The starting design is a 64-residue helical minibinder, and its target is a SnoaL-like domain-containing protein from Gammaproteobacteria.

Target sequence: MLNVLFDNYIEAVIEKSPSKLASLFCDDGILKLPFRTGRPIIEGNSNILEHYLASFGQAPLVFVSIEDVEIYDTADCDTFIIEYRLNGKTLPEKRGFYCLYINVFKVKNGKIKELHDYEDVLNRELILLNN

Starting design: MTKEERVDEAIKKAQKATAKEVVKAYEEDPESKDLVHAYFNYKRFKKEGKSIEALKEYLLEVLN

This is the structural model for those sequences.
Amino acid sequence: MLNVLFDNYIEAVIEKSPSKLASLFCDDGILKLPFRTGRPIIEGNSNILEHYLASFGQAPLVFVSIEDVEIYDTADCDTFIIEYRLNGKTLPEKRGFYCLYINVFKVKNGKIKELHDYEDVLNRELILLNN
Amino acid sequence: MTKEERVDEAIKKAQKATAKEVVKAYEEDPESKDLVHAYFNYKRFKKEGKSIEALKEYLLEVLN
Repeated sequence: MLNVLFDNYIEAVIEKSPSKLASLFCDDGILKLPFRTGRPIIEGNSNILEHYLASFGQAPLVFVSIEDVEIYDTADCDTFIIEYRLNGKTLPEKRGFYCLYINVFKVKNGKIKELHDYEDVLNRELILLNN
Repeated sequence: MTKEERVDEAIKKAQKATAKEVVKAYEEDPESKDLVHAYFNYKRFKKEGKSIEALKEYLLEVLN
């Protein structure tokens, strides 16, 4: 259940598919980006789709694989914390890199009711500077 | 508390913490953002074979 949902989430990220990503969320799903400027909270499937359309169009990088996955259960049986490493390449230089993530997933009826996406933004910013 | 003292404390806590613990701390107090940054960078520096001293120098440079 969670494993399939998370695998589909990662597959959509690797494919850079905003529609596939958004489809994994509940209609009233919530995306939170605690480490992005303004700590945005994006509510509703349509708004989540628009967010992914914008963000995938701007980032000069692709992810190619995942590793070091650890899953933590919580006191809420529908809430899980997953930490992982995404490996990727910068574009157009195709320099290899990786980023660390922590996700908090709240699952409802096999879909994402709420996702908190903690990115290692300090490292991500260095990667994007093409040094 | 000085920036150096905050960074030292964050690194010390990060070395003992799990992802669950650092997220919980942040959700209870978003001003504790330094702990999550230290957690991410401690794990990265450790994987890359870099020292705690190098981590401290880096965090002093990039954190507010």

The binder lays its second and third helices across the target's strands and neighboring loops. Its contacts include a hydrophobic patch around the target's Phe35, Ile102 and Tyr118, and charged target residues such as Glu83, Arg85 and Asp120. All structures and binding outcomes here are computer predictions, not measurements. Each mutant changes the binder and is compared with the reference, the best design up to that point.

What does F40I do? In helix 3, Phe40 nestles among the target's Phe35, Leu100 to Ile102, and Tyr118 to Asp120. The mutant shows a predicted loss. The binder docks differently, with Ile40 against the target's Ala54 and Gln58. A smaller, branched side chain probably cannot fill the ring's place.

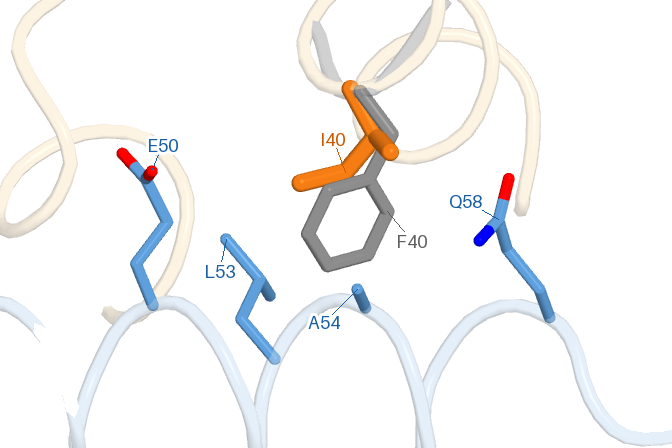
F40I near target Glu50, Leu53, Ala54 and Gln58, with the designs superimposed, the old side chain gray, the new one orange and target residues blue. Here and below, any dashes link polar atoms that lie close in one sampled model; some don't hold up in repeat predictions, and the text doesn't count them.

How does E27D fare? Glu27, in helix 2, hydrogen-bonds to the target's His116. A loss is predicted, and the mutant has no reliable placement. Aspartate keeps the charge but may hold it awkwardly close to the helix.

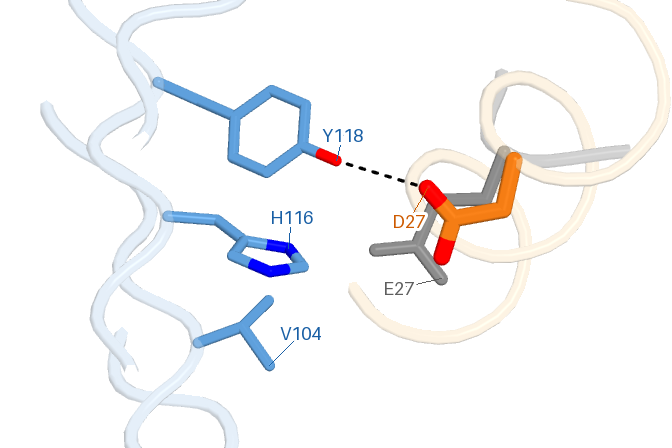
E27D with target Val104, His116 and Tyr118.

What happens with N41H? Asn41, in helix 3, only grazes the target's Asp120 and Leu122. The result is a large predicted loss, with the docking left uncertain. A rigid ring may fit poorly here.

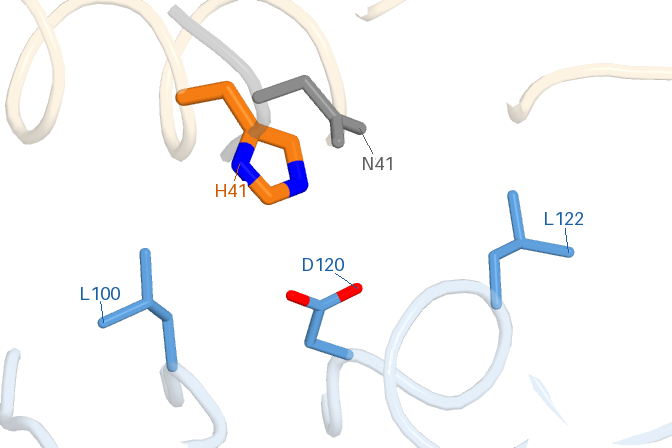
N41H beside target Leu100, Asp120 and Leu122.

What comes of Y39K? Tyr39, in helix 3, hydrogen-bonds to the target's Glu83 and rests against it and Ile102. Predicted binding falls sharply, and no dependable arrangement emerges. Lysine could in principle pair with the glutamate, but probably cannot replace the ring's broad surface.

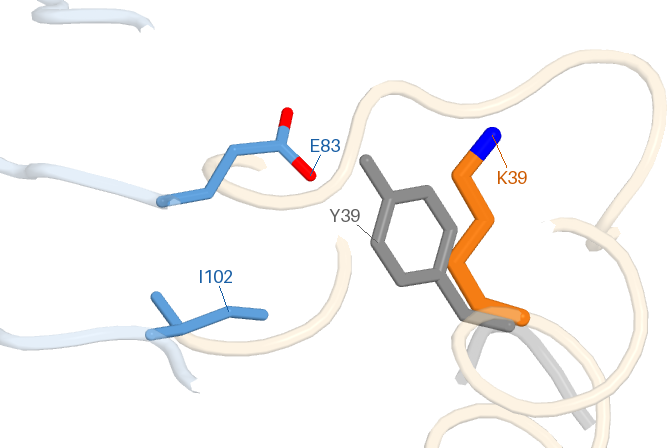
Y39K superimposed on the reference complex, with target Glu83 and Ile102.

How does N41Q compare? It lengthens Asn41, which skims the target's Asp120 and Leu122, by one carbon. This brings a large predicted gain. Gln41 hydrogen-bonds to Asp120 and leans on Leu122, so the extra reach seems to put a neutral amide where it is useful. The binder's Lys47 also meets target Tyr98 but gives up its salt bridge to Asp68, and the binder's Tyr26 loses a hydrogen bond to the backbone of target Pro34. This mutant becomes the reference.

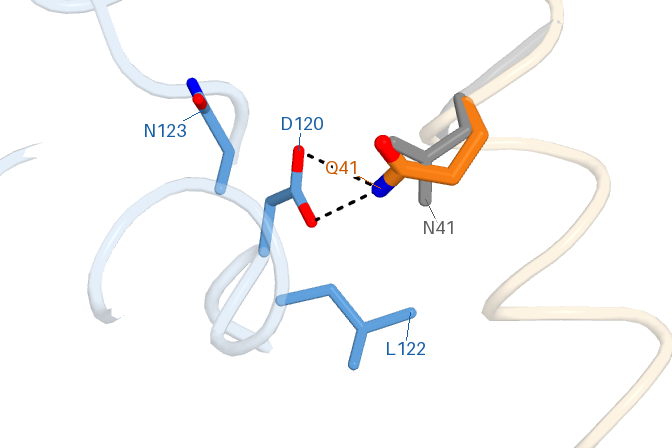
N41Q with target Asp120, Leu122 and Asn123.

What does K24E bring? Lys24, in helix 2, has no lasting contact with the target. The predicted gain is large. Glu24 lies against the target's Ile81, and the binder's Val62 touches target Leu122. Reversing the charge may suit this rather acidic target region in ways that are not obvious, since no new salt bridge appears and these modest contacts hardly explain so large an effect. The reference now carries N41Q/K24E.

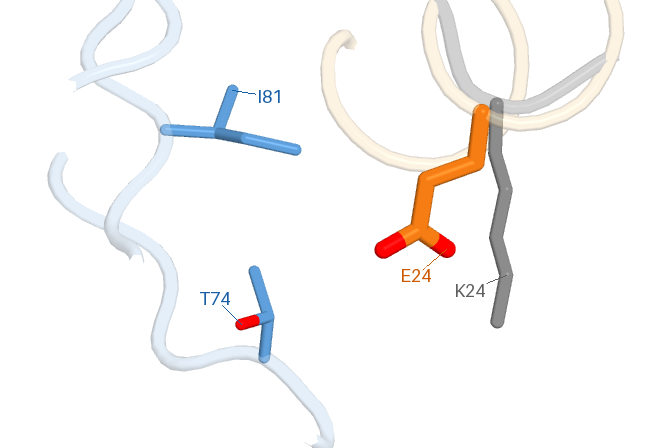
K24E near target Thr74 and Ile81.

What follows from R44Q? Arg44, in helix 3, lies along the target's Tyr98 and Asn123. A large predicted loss follows, and the binder's position becomes uncertain. Glutamine is shorter and uncharged, and probably cannot cover the same surface.

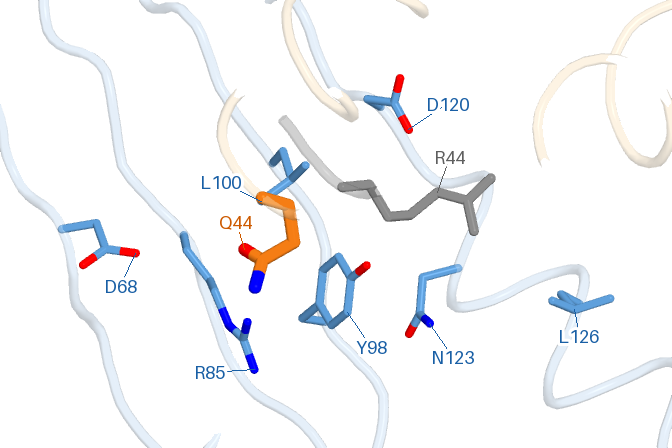
R44Q among target Asp68, Arg85, Tyr98, Leu100, Asp120, Asn123 and Leu126.

How does Y58G turn out? Tyr58 sits in helix 4 and, in the starting design, touches the target's Leu126. The mutant gives a predicted loss. Gly58 makes no regular contact, and the binder's Gln41 lets go of target Asp120 and Leu122, although Arg44 forms a salt bridge with that aspartate. Removing the ring and putting flexible glycine in a helix may unsettle this end of the interface.

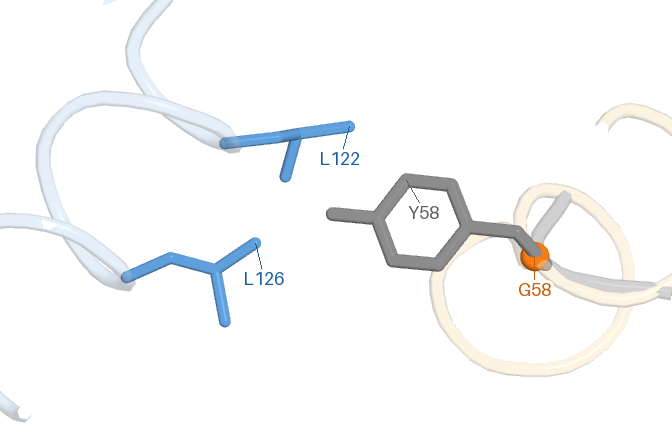
Y58G with target Leu122 and Leu126.

What is the effect of E27W? In the current reference, Glu27 hydrogen-bonds to the target's His116 and Tyr118 and rests against the tyrosine. The predicted loss is large. Trp27 touches target Val104 instead, while the binder's Glu24 and Lys33 come away from target Ile81 and Phe35. The bulky ring seems to nudge its neighbors out of place.

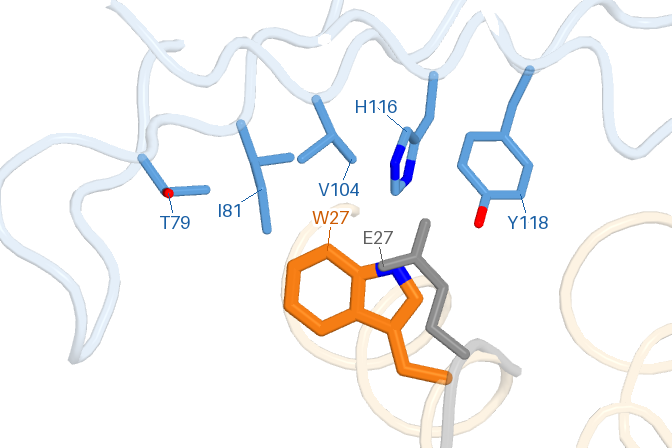
E27W among target Thr79, Ile81, Val104, His116 and Tyr118.

What about V23E? Valine 23, in helix 2, sits against the target's Ile102 and Tyr118. Predicted binding drops steeply, without a trustworthy docking. The likely cost is burying a charge against a hydrophobic surface.

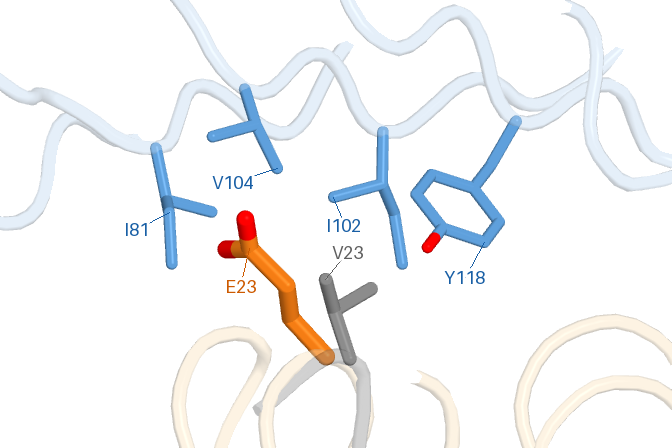
V23E superimposed on the reference complex, with target Ile81, Ile102, Val104 and Tyr118.

How does Q41K perform? Gln41 hydrogen-bonds to the target's Asp120 and touches Leu122. The change produces a large predicted loss. Lys41 looks well connected, with a salt bridge to Asp120, a hydrogen bond to Asn123 and contact with Leu122, and the binder's Arg44 also pairs with Asp120. However, the binder's Tyr26 and Lys33 leave target Phe35, and Val62 leaves Leu122. The new polar links may come at the expense of more valuable packing.

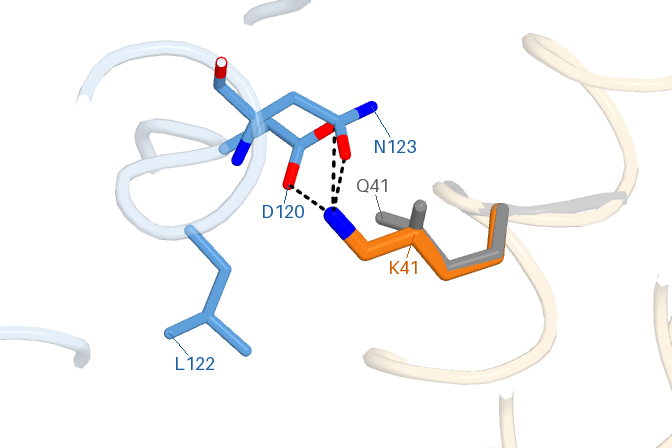
Q41K beside target Asp120, Leu122 and Asn123.

Where does F40L lead? Phe40 fills the site between the target's Phe35, Leu100 to Ile102, and Tyr118 to Asp120. It leads to a large predicted loss. Leu40 retains only Ile102 and Asp120, and the binder's Tyr26 and Lys33 lose target Phe35. Together with the isoleucine result, this suggests that the site needs a broad ring as well as hydrophobicity.

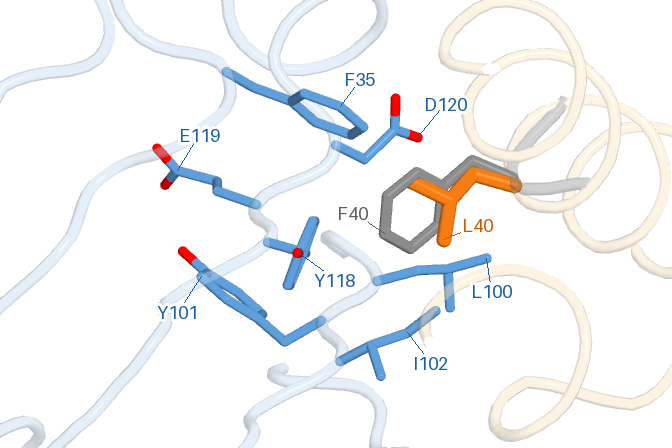
F40L among target Phe35, Leu100, Tyr101, Ile102, Tyr118, Glu119 and Asp120.

What does E27L do? It replaces Glu27, the hydrogen-bond partner of the target's His116 and Tyr118. Predicted binding is essentially unchanged, and the reference stays. Leu27 merely brushes those residues, while the binder's Tyr26 picks up target Pro34. The hydrogen bonds therefore seem dispensable. Size may matter more, since leucine and glutamate fall between the shorter aspartate and the bulkier tryptophan.

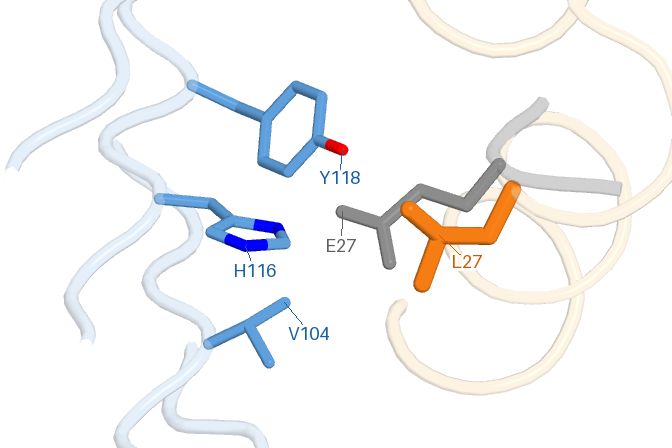
E27L with target Val104, His116 and Tyr118.

How does R44K compare? Arg44 runs alongside the target's Tyr98 and Asn123. The outcome is a large predicted loss. Lys44 still touches Tyr98 and hydrogen-bonds to Asn123, but the binder's Lys47 shifts from target Arg85 and Tyr98 to Asp68, and Lys33 leaves target Phe35. Since neither lysine nor glutamine substitutes, arginine's long reach and flat tip probably matter beyond its charge.

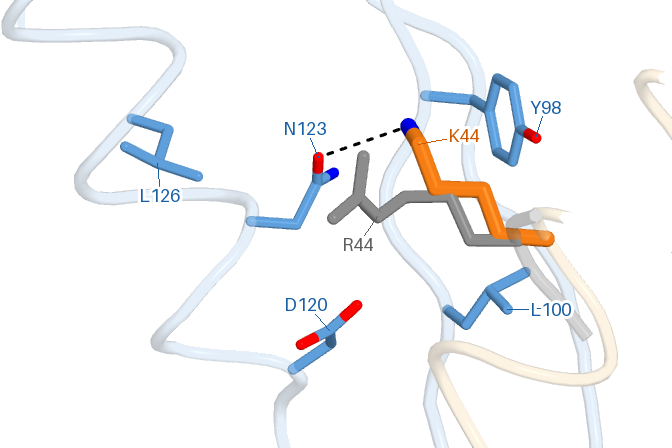
R44K with target Tyr98, Leu100, Asp120, Asn123 and Leu126.

What happens with A19I? Ala19, in helix 2, is tucked against the target's Tyr72, Glu83 and Ile102. A large loss is predicted. The binder moves to a different position, with Ile19 on the target's Leu49, Glu50 and Leu53. The original site probably has room for little more than a methyl group.

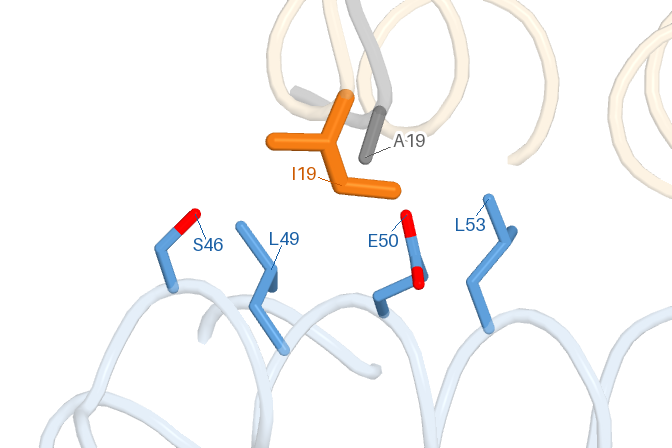
A19I near target Ser46, Leu49, Glu50 and Leu53, with the designs superimposed.

What does A10N/E31S/S32K/K47R do? Ala10 in helix 1 and the loop residues Glu31 and Ser32 make no sustained target contact. Lys47, in helix 3, touches the target's Tyr98 and Arg85, close to the latter's like charge. Together the changes give a predicted gain. Arg47 keeps those contacts and adds a salt bridge to target Asp68, while the other new residues stay clear of the target. The binder's Ala19 loses target Tyr72, and Val62 loses Leu122. The salt bridge is a plausible contributor, but no change was tested alone, so none can take the credit. All four are kept.

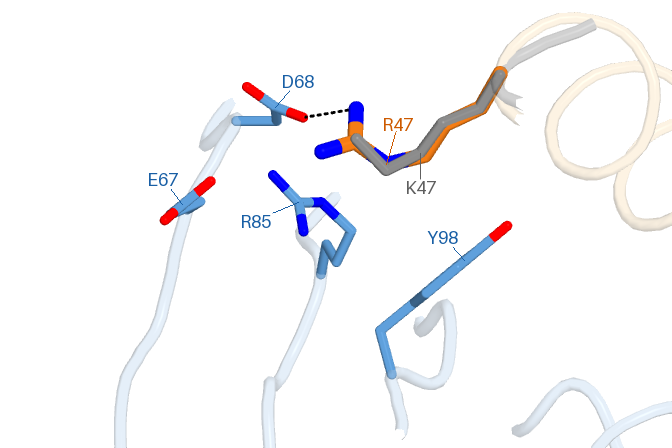
K47R with target Glu67, Asp68, Arg85 and Tyr98.

Which design comes out best overall? It is A10N/K24E/E31S/S32K/N41Q/K47R, which has a confidently modelled interface and a large predicted gain over the start.

Final design: MTKEERVDENIKKAQKATAKEVVEAYEEDPSKKDLVHAYFQYKRFKREGKSIEALKEYLLEVLN

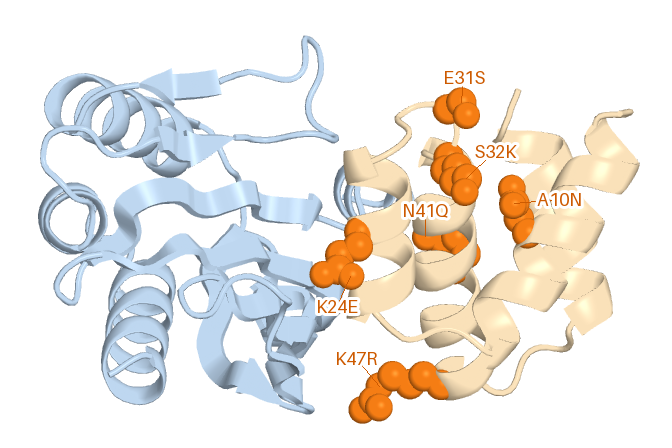
The final complex, with the target pale blue, the binder pale orange and side chains that differ from the start as orange spheres.

What does this target want from a binder? The predictions favor a closely fitted core on helices 2 and 3: the aromatic Phe40 between the target's Phe35, Ile102 and Tyr118, Tyr39 over target Glu83 and Ile102, a small Ala19 and a hydrophobic Val23. Around that core they favor glutamine at binder position 41 for target Asp120 and Leu122, arginine at 44 along target Tyr98 and Asn123, and glutamate at 24 beside target Ile81. Position 27 accepts glutamate or leucine. Arginine at 47, near target Asp68, is supported only as part of a combined change.

The predictions disfavor smaller aliphatic residues at 40, bulk at 19, charge at 23, lysine at 39, histidine or lysine at 41, lysine or glutamine at 44, aspartate or tryptophan at 27, and glycine in place of Tyr58. An added salt bridge does not guarantee a predicted gain, especially when packing against the target's Phe35 is lost along the way.